# An antibody Fv against ribosomal protein bS6

The target is small ribosomal subunit protein bS6 from Gloeobacter violaceus.

Target sequence: MSTKYETMYILRPDLTDEIIDQTITRYQTLLAEQGAAPVETQHRGKRRLAYELKKFKEGIYVQMNYDAPTTAVAELEKAFRLSEEVIRFLTVREED

Starting Fv, numbered sequentially along each chain: VH: QITLKESGPTLVKPTQTLTLTCTVSGFSLDYQLIHWIRQPPGKALEWLGVIEGRGETYYNAAFMSRLTITKDNSKNQVVLTMNNMDPVDTATYYCARQGLFTRPFTYWGQGTLVTVSS VL: DIQMTQSPSSLSASVGDRVTITCKASQDIDFDLAWYQQKPGKAPKLLIYDTSTRVTGVPDRFSGSGYGTDFTFTISSLQPEDIATYFCQQLLFDPLTFGQGTKLEIK

A model of the two together, with the target as the first chain:
């Protein structure tokens, strides 16, 4: 059974465009392997943070919208917690 | 149908602790964001804080020293606790659900007026 | 904290008039701005998010535009039921902050 989710994650501001692209692709692929499709991704750009996160005052915001089983979200968030690139993440579930 | 309803005392005395409960219906608190927002009479809305689906909280720095937000997913309840109330804290208090990140507060409770006076 | 300043603070207009309200952010908030309608004694109602996207069911006469620090909310042809206070909200930075509101009256 699949449910609609929206995930926002924030990347370190000091990453190159190449690393950012690789990171975005990595999480799209992770979700697809966990049964999500389609995964809509928005690179929302570098933005100031209201407060310092892991000694950074800026971050690169990436939004993903996808349909997936709940187990896919758990795997995604596990990967985020292990990442050195992702400084914050949040998932919201869409309910009708 | 999705609903949120605030409940608790409508009158508190200065220095007392305010506890408000937001009871939700029509959705589960898993992976949902519930915010507390207040509106002093005749003034702008003030964001107090948020509790996320996994229980993490973020507070407006202006209130964080005396503000606690908790929840019980099995009871469909989100609870605001605010210590050391002062007459300037008189306001209508709302709980609101943030759905998708690009659509902030699509569902609001009716609000409850809390008056702080001697 | 990002200060959101609305103009005007109050406005009186006739049915059928075009109404424009502006909102200025003290820092660049990109397009992360929402507009709400609040009628007396009621909770706010979200009308527009991402600067210009109407919530499903909101009439076409409501629109928004802007980018960065300067934003505009427009009612193209004012209706009697549009009596309310309108306010903006930025959503990019903690703490989330709201404009002080523009009270709209019909006359």
């Amino acid at each position: 059974m699949s449910t609609k989710y929206e995930t926002m994650y924030i990347l370190r501001p000091d990453l190159t465009d190449e690393i950012i692209d690789q990171t975005i692709t990595r999480y799209q692929t992770l979700l697809a392997e966990q049964g999500a499709a389609p995964v809509e991704t928005q690179h929302r750009g570098k933005r100031r943070l209201a407060y310092e996160l892991k000694k950074f005052k800026e971050g690169i915001y990436v939004q993903m919208n996808y349909d997936a089983p709940t187990t896919a979200v758990a795997e995604l968030e596990k990967a985020f917690r292990l990442s050195e690139e992702v400084i914050r993440f949040l998932t919201v579930r869409e309910e009708d | 149908q999705i609903t949120l309803k605030e409940s608790g005392p409508t009158l508190v005395k200065p220095t007392q602790t305010l506890t408000l409960t937001c009871t939700v219906s029509g959705f589960s608190l898993d992976y949902q964001l519930i915010h507390w927002i207040r509106q002093p009479p005749g003034k702008a809305l003030e964001w107090l804080g948020v509790i996320e689906g996994r229980g993490e909280t973020y507070y407006n720095a202006a209130f964080m020293s005396r503000l606690t937000i908790t929840k019980d997913n099995s009871k469909n309840q989100v609870v605001l606790t605010m210590n050391n109330m002062d007459p300037v804290d008189t306001a209508t208090y709302y709980c609101a659900r943030q759905g998708l990140f690009t659509r902030p507060f699509t569902y609001w409770g009716q609000g409850t007026l809390v008056t702080v006076s001697s | 904290d990002i200060q959101m300043t609305q103009s005007p603070s109050s406005l009186s207009a006739s049915v059928g008039d075009r109404v424009t309200i502006t909102c200025k952010a003290s820092q660049d908030i990109d397009f992360d701005l929402a507009w709400y309608q609040q009628k007396p004694g009621k909770a706010p109602k979200l009308l527009i998010y991402d600067t210009s996207t109407r919530v499903t069911g909101v009439p076409d006469r409501f629109s928004g535009s802007g980018y960065g620090t300067d934003f505009t909310f427009t009612i193209s042809s004012l209706q009697p039921e549009d009596i309310a206070t309108y306010f903006c909200q930025q959503l990019l930075f903690d703490p989330l902050t709201f404009g002080q509101g523009t009270k709209l009256e019909i006359k």

The structures and binding effects described here, however plausible, are computed predictions rather than measurements.

## CDR-H1 and CDR-L3

A quick pass on asparagine in place of both VH Asp30 and VH Leu33, with serine in place of VH Gly26: predicted binding suffers. Of these CDR-H1 residues, only VH Leu33 starts with substantial contact, against the target's Leu90 and Val92. The variant has no reliable pose, but a polar amide is plausibly a poor partner for that hydrophobic patch. The starting design remains the current lead.

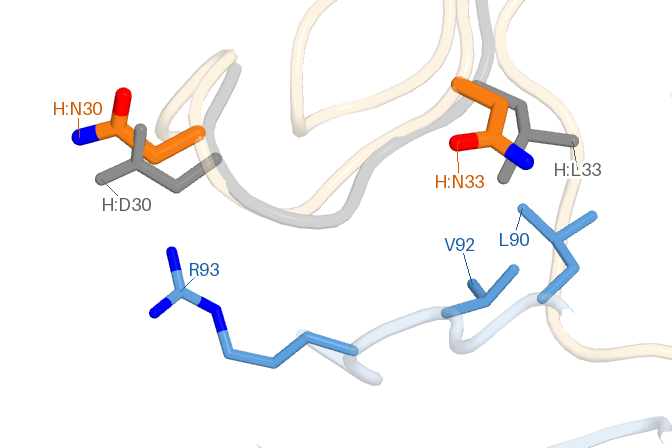
Asparagines in place of VH Leu33 and Asp30, laid onto the starting pose near target Leu90, Val92 and Arg93, with old side chains gray, new ones orange and the target blue. In every panel, a dashed line is a polar contact in that particular model; the text counts only contacts that most of the models share.

With phenylalanine in place of VH Tyr58, asparagine in place of VH Phe105 and leucine in place of VL Phe93, the modelled interaction is reinforced. In CDR-L3, VL Leu93 keeps the contact with target Arg48 and adds the neighboring Leu49 and Ala50, so a branched side chain may fit this stretch better than a ring. VH Phe58 still meets target Tyr51 and Arg88 without its hydroxyl, while VH position 105 makes no lasting contact either way. All three swaps carry forward.

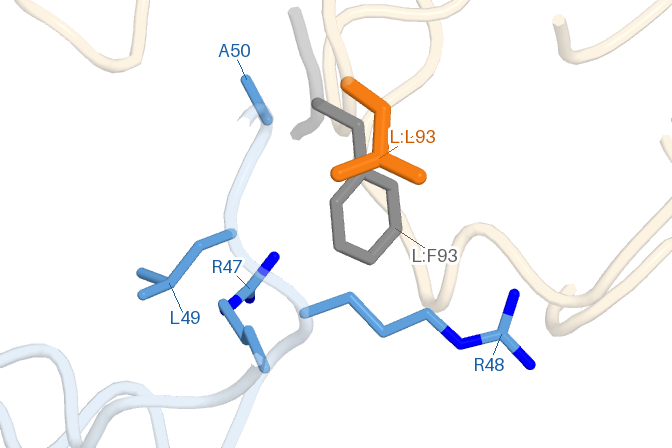
Leucine in place of VL Phe93, beside target Arg48, Leu49 and Ala50.

Isoleucine in place of VH Phe27, asparagine in place of VH Tyr31 and serine in place of VL Asp32 make for a far worse predicted binder. In the current lead, VH Phe27 rests on target Glu95, VH Tyr31 covers target Tyr5, Val73, Thr91 and Val92, and VL Asp32 forms salt bridges with target Arg44 and Arg47. No dependable pose emerges, and either the lost rings or the lost charge could be responsible.

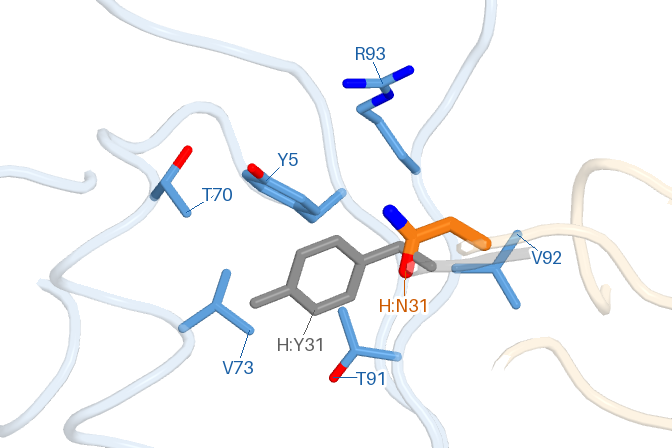
Asparagine in place of VH Tyr31, near target Tyr5, Val73 and Thr91.

The design with asparagine in place of VH Tyr31, lysine in place of VH Arg97 and glutamate in place of VL Leu93 is predicted to perform worse than the current lead. Its contacts are uncertain. Asparagine again offers much less surface than tyrosine, but the other swaps also alter residues lying against target Glu95 and Arg48 through Ala50.

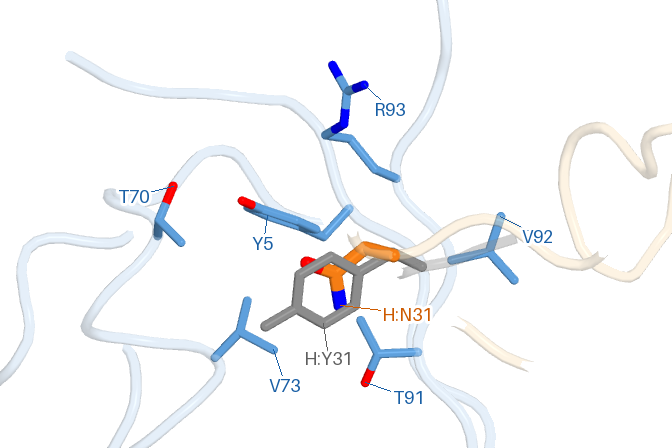
Asparagine in place of VH Tyr31, near target Val73, Val92 and Arg93.

A quick pass on histidine in place of VH Leu33 and tyrosine in place of VH Arg97: computed binding drops sharply. The leucine sits on target Leu90 and the arginine against target Glu95. Without a trustworthy new pose, the likely costs are a polar ring on a hydrophobic spot and a missing positive charge beside an acid.

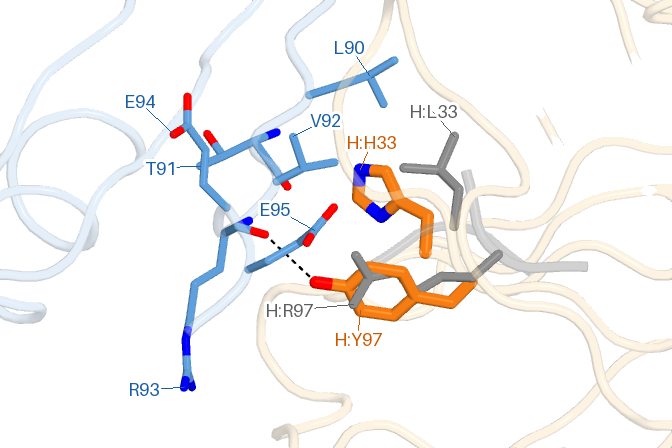
Histidine in place of VH Leu33 and tyrosine in place of VH Arg97, along target Leu90 through Glu95.

## CDR-H3 and target Glu6

With serine in place of VH Thr102 and leucine in place of VL Asp94, the predicted interaction is strengthened. The threonine only grazed target Glu6, whereas serine hydrogen-bonds to it. VL Leu94 keeps the contact with target Ala50, adds a backbone-to-backbone hydrogen bond there and reaches target Tyr51, a fitting neighbor for a nonpolar side chain. Elsewhere, VH Glu56 gains a salt bridge to target Arg88, while VL Asp30 loses one to target Arg47. Either swap could drive the gain, and both are kept.

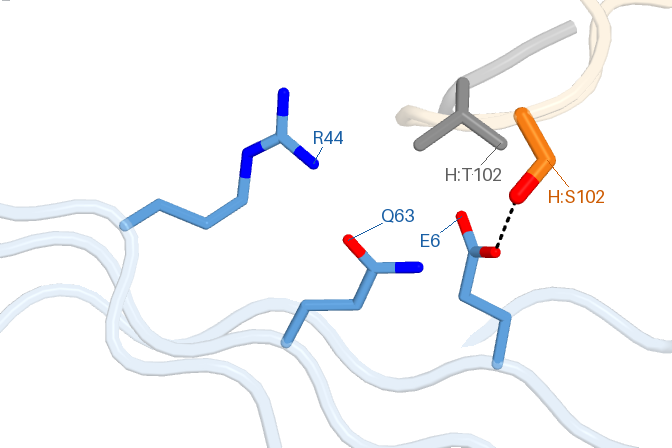
Serine in place of VH Thr102, near target Glu6, Arg44 and Gln63.

Asparagine in place of VH Phe27, histidine in place of VH Phe101, tyrosine in place of VH Arg103 and serine in place of VL Gln27 make for a worse modelled binder. Histidine preserves the backbone hydrogen bond to target Glu6 but loses phenylalanine's packing against target Glu6, Met8, Arg44 and Gln63. The hydrogen bond from VL Gln27 to target Arg48 also goes. New contacts, VH Asn27 with target Arg93 and VH Tyr103 with target Leu90, apparently fail to compensate.

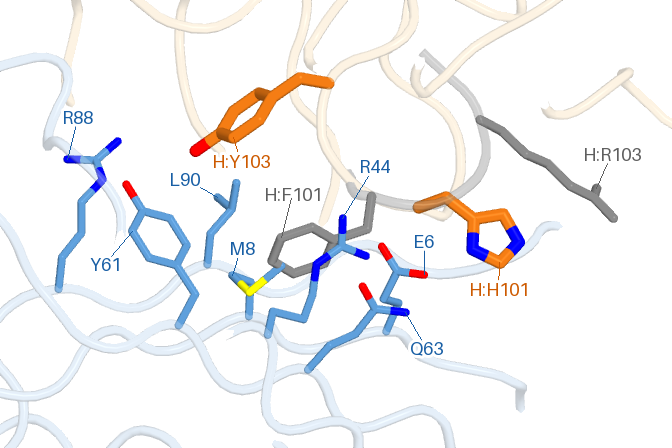
Histidine in place of VH Phe101 and tyrosine in place of VH Arg103, near target Glu6, Met8 and Leu90.

## CDR-H2 and its neighboring loops

The design with lysine in place of both VH Arg54 and VH Pro104 is predicted to perform far worse than the current lead. VH Arg54 lies against target Phe89 and hydrogen-bonds to its backbone, despite the like charge of target Arg88 nearby. The proline has no steady contact, though it may shape CDR-H3. The variant cannot be placed reliably, leaving the cause open.

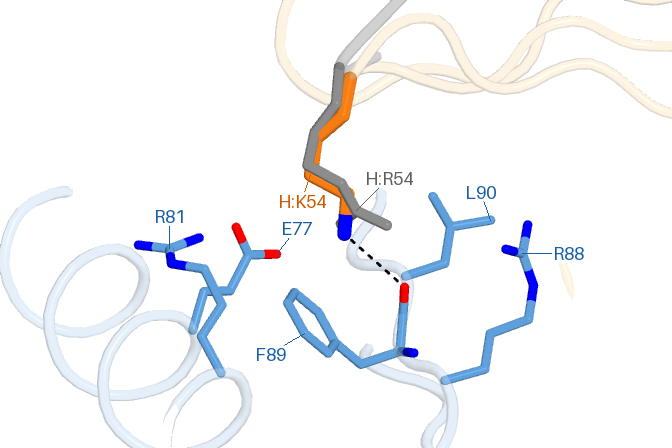
Lysine in place of VH Arg54, near target Glu77, Arg88 and Phe89.

A quick pass on glutamate in place of VH Arg97 and histidine in place of VH Ser102: predicted binding is badly hurt. No clear pose results. Histidine may be too bulky where serine bonds to target Glu6. VH Arg97 has no steady partner in the current lead, but reversing its charge could still repel the target's acidic C-terminal end.

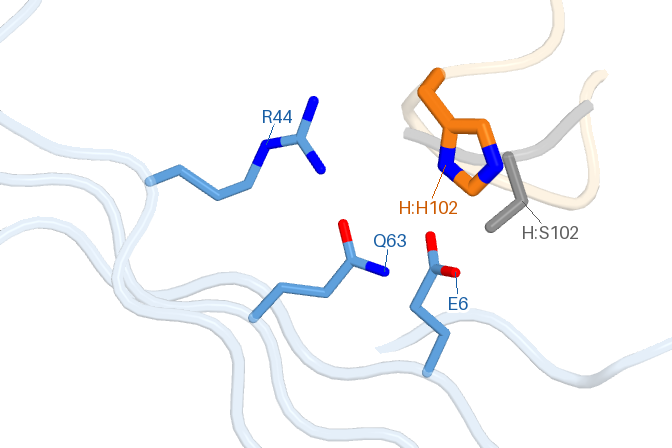
Histidine in place of VH Ser102, near target Glu6, Arg44 and Gln63.

With leucine in place of VH Tyr31, methionine in place of VH Arg54 and arginine in place of VH Ser102, the computed interaction is severely undermined. The swaps remove a broadly packed ring and the side chains that hydrogen-bond to target Phe89 and Glu6. With all three VH loops changed and the pose unresolved, no single cause stands out.

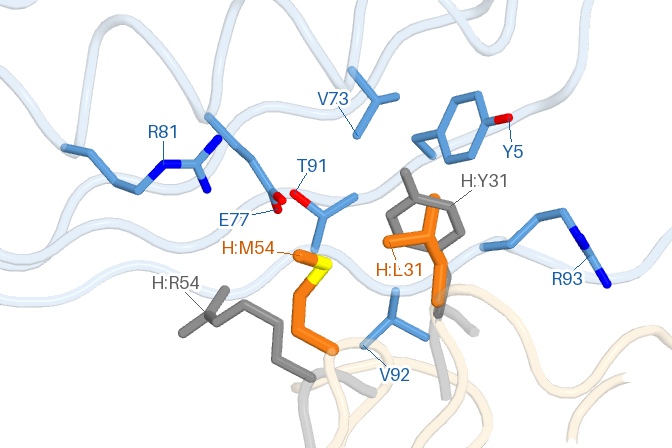
Leucine in place of VH Tyr31 and methionine in place of VH Arg54, near target Val73, Glu77 and Arg81.

Alanine in place of VH Gly26, phenylalanine in place of VH Tyr31 and arginine in place of VH Glu52 make for a much worse predicted binder. VH Glu52 pairs with target Arg88 and leans on target Leu90, so arginine would presumably turn attraction into repulsion. There is no firm pose to confirm this, and the two subtler swaps may contribute.

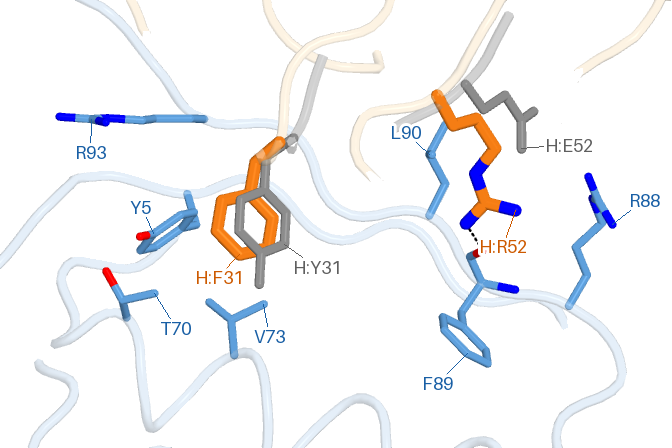
Phenylalanine in place of VH Tyr31 and arginine in place of VH Glu52, near target Val73, Arg88 and Leu90.

The design with lysine in place of both VH Arg54 and VH Pro104, plus tyrosine in place of both VL Phe31 and VL Leu92, is predicted to perform better than the current lead. VH Lys54 trades target Phe89 for a salt bridge with target Glu77, albeit close to the positive Arg81, and VH Lys104 just brushes target Glu94. VL Tyr31, at a previously idle position, hydrogen-bonds to target Gln42 and lies on target Arg44. VL Tyr92 turns a glancing contact with target Arg47 into packing and a backbone hydrogen bond.

The same lysines fared far worse alone, so one or both tyrosines make the difference, perhaps by anchoring VL against the target's arginines. All four swaps carry forward.

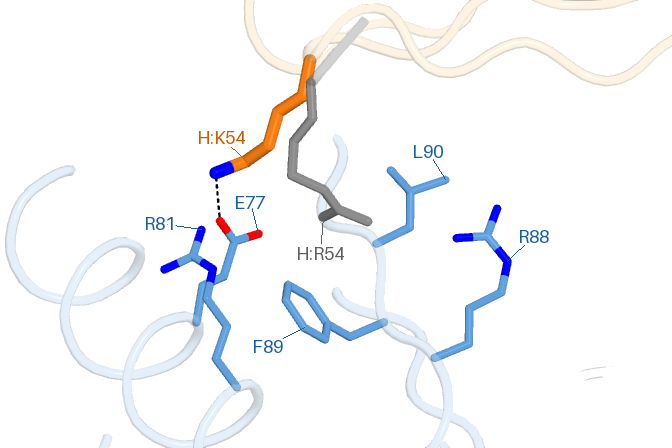
Lysine in place of VH Arg54, near target Glu77, Arg81 and Phe89.

## The target's sheet and C-terminal end

A quick pass on glutamate in place of both VH Phe58 and VL Tyr92, tyrosine in place of VH Leu100 and methionine in place of VH Phe101: modelled binding falls steeply. The rings removed lie against target Tyr51, Arg47 and Met8, among others, while VH Leu100 covers target Met8, Leu90 and Val92. The new pose is uncertain, but the result suggests that acids near target arginines do not make up for so much altered packing.

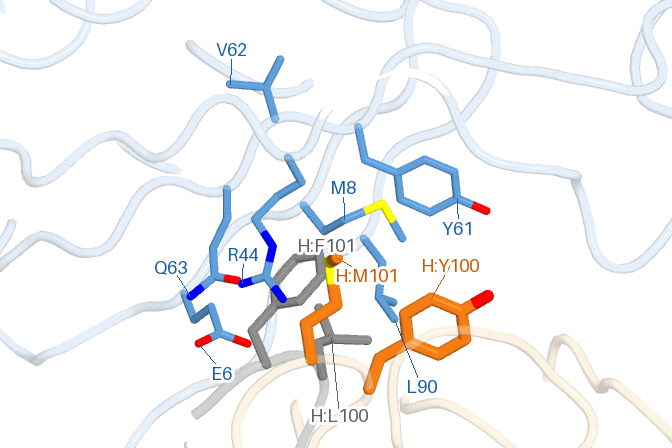
Methionine in place of VH Phe101 and tyrosine in place of VH Leu100, near target Glu6, Met8 and Leu90.

With asparagine in place of VH Lys54 and serine in place of both VH Arg97 and VH Asn105, the predicted interaction is greatly weakened. In the current lead, VH Arg97 and VH Asn105 both hydrogen-bond to the backbone of target Glu94, and the lysine and arginine pair with target Glu77 and Asp96, respectively. Shorter, neutral side chains probably cannot maintain these links, though no convincing pose is available.

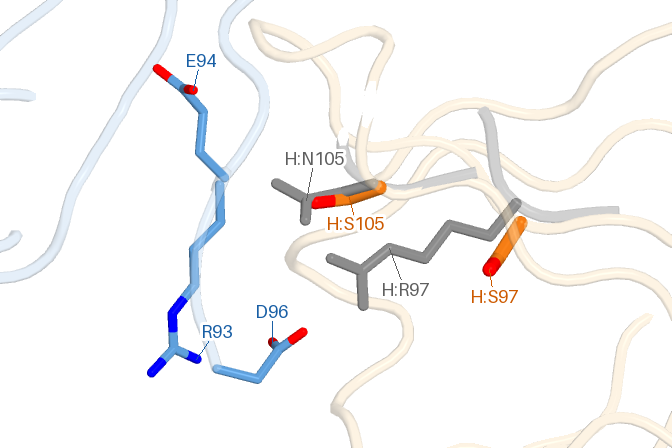
Serines in place of VH Arg97 and Asn105, laid onto the earlier pose near target Arg93, Glu94 and Asp96.

Asparagine in place of VH Tyr31, leucine in place of VH Phe58, aspartate in place of VH Asn105 and phenylalanine in place of VL Leu93 make for a far worse computed binder. Its placement is unclear. Besides giving up two contacting VH rings, it puts an acid beside target Glu94, where aspartate's side chain could not donate a hydrogen bond as asparagine's can.

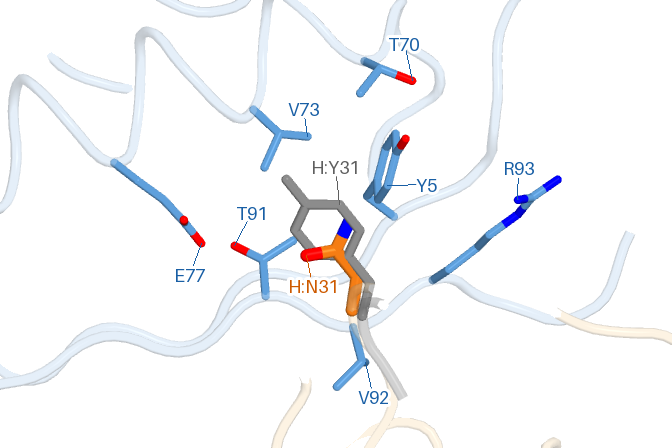
Asparagine in place of VH Tyr31, near target Thr70, Val73 and Arg93.

## In and around CDR-H3 and the VL loops

The design with methionine in place of VH Gln98, arginine in place of VL Val55 and valine in place of VL Leu91 is predicted to outperform the current lead. None of these positions holds a steady target contact before or after, so direct contacts do not explain the gain. VH Leu100 acquires a backbone hydrogen bond to target Glu6, which may reflect a shift in CDR-H3. All three swaps are kept.

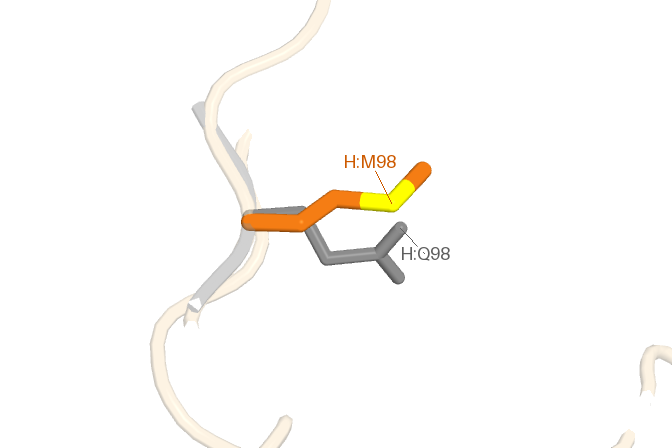
Methionine in place of VH Gln98, with no target residue close enough to draw.

A quick pass on leucine in place of VH Glu56, tryptophan in place of VH Leu100, phenylalanine in place of VH Asn105 and glutamine in place of VL Tyr31: predicted binding declines. VH Trp100 meets target Met8 and Leu90 but leaves target Val92, and VH Phe105 exchanges a hydrogen bond for packing against target Glu94 and Glu95. VL Gln31 loses an already faint contact. The salt bridges from VH Glu52 and VH Glu56 to target Arg88 vanish, as does the VH Ser102 hydrogen bond to target Glu6. Added bulk appears a poor trade for these polar links.

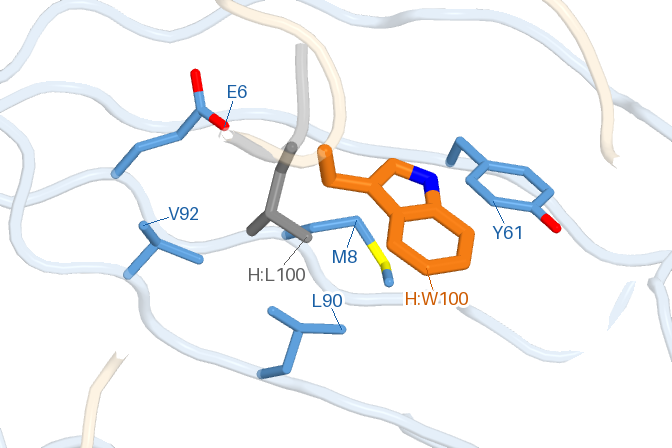
Tryptophan in place of VH Leu100, near target Met8, Leu90 and Val92.

With histidine in place of VH Leu33, leucine in place of VH Glu52, threonine in place of VL Asp30 and tryptophan in place of VL Tyr92, the modelled interaction is deeply undermined. No settled pose emerges. The VH swaps remove a hydrophobic partner of target Leu90 and Val92 and an acidic partner of target Arg88, while the VL swaps may disturb the fit around target Arg47.

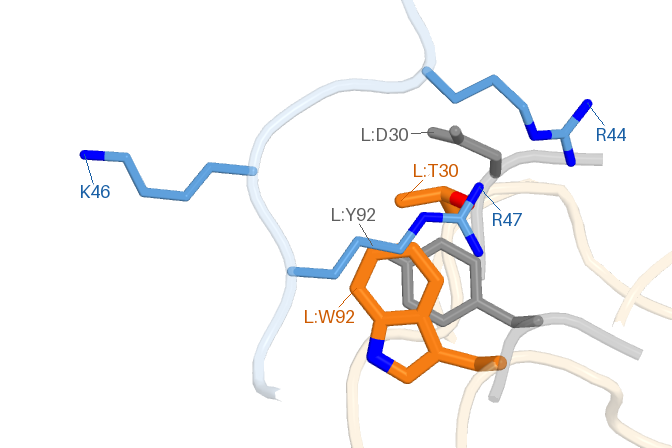
Tryptophan in place of VL Tyr92 and threonine in place of VL Asp30, near target Arg44, Lys46 and Arg47.

## What bS6 wants from a binder

The best design overall is the one that adds VH Met98, VL Arg55 and VL Val91 to the swaps kept earlier. It is predicted to bind far better than the start, with moderate confidence in its interface.

Its sequence: VH: QITLKESGPTLVKPTQTLTLTCTVSGFSLDYQLIHWIRQPPGKALEWLGVIEGKGETFYNAAFMSRLTITKDNSKNQVVLTMNNMDPVDTATYYCARMGLFSRKNTYWGQGTLVTVSS VL: DIQMTQSPSSLSASVGDRVTITCKASQDIDYDLAWYQQKPGKAPKLLIYDTSTRRTGVPDRFSGSGYGTDFTFTISSLQPEDIATYFCQQVYLLPLTFGQGTKLEIK

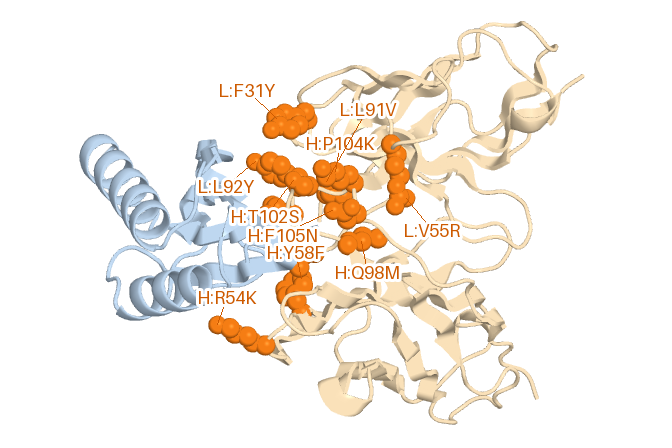
The whole final complex, with the target pale blue, the binder pale orange and side chains that differ from the start as orange spheres.

The predictions favor aromatic and hydrophobic cover for the target's sheet. VH Tyr31 lies over target Val73 and Thr91 and pairs backbones with target Arg93, VH Leu33 and VH Leu100 cover target Leu90 and Val92, and VH Phe101 sits against target Met8 and its neighbors. Target Glu6 takes hydrogen bonds from the CDR-H3 backbone and the small VH Ser102.

Around that core, they favor complementary charge: VH Glu52 and VH Glu56 for target Arg88, VL Asp32 for target Arg44 and Arg47, and VH Lys54 for target Glu77, a swap favored only alongside the VL tyrosines. Hydrogen-bond donors at VH positions 97 and 105 suit the backbone of target Glu94, while VL Tyr92, VL Leu93 and VH Phe58 supply packing for target Arg47, Arg48 and Tyr51.

The predictions disfavor designs that replace VH Tyr31 or VH Phe101, make VH position 33 polar, crowd VH position 102 or strip the acids that pair with target arginines. Because every swap comes with others, these preferences are inferences from combinations, and a swap's value can depend on its company.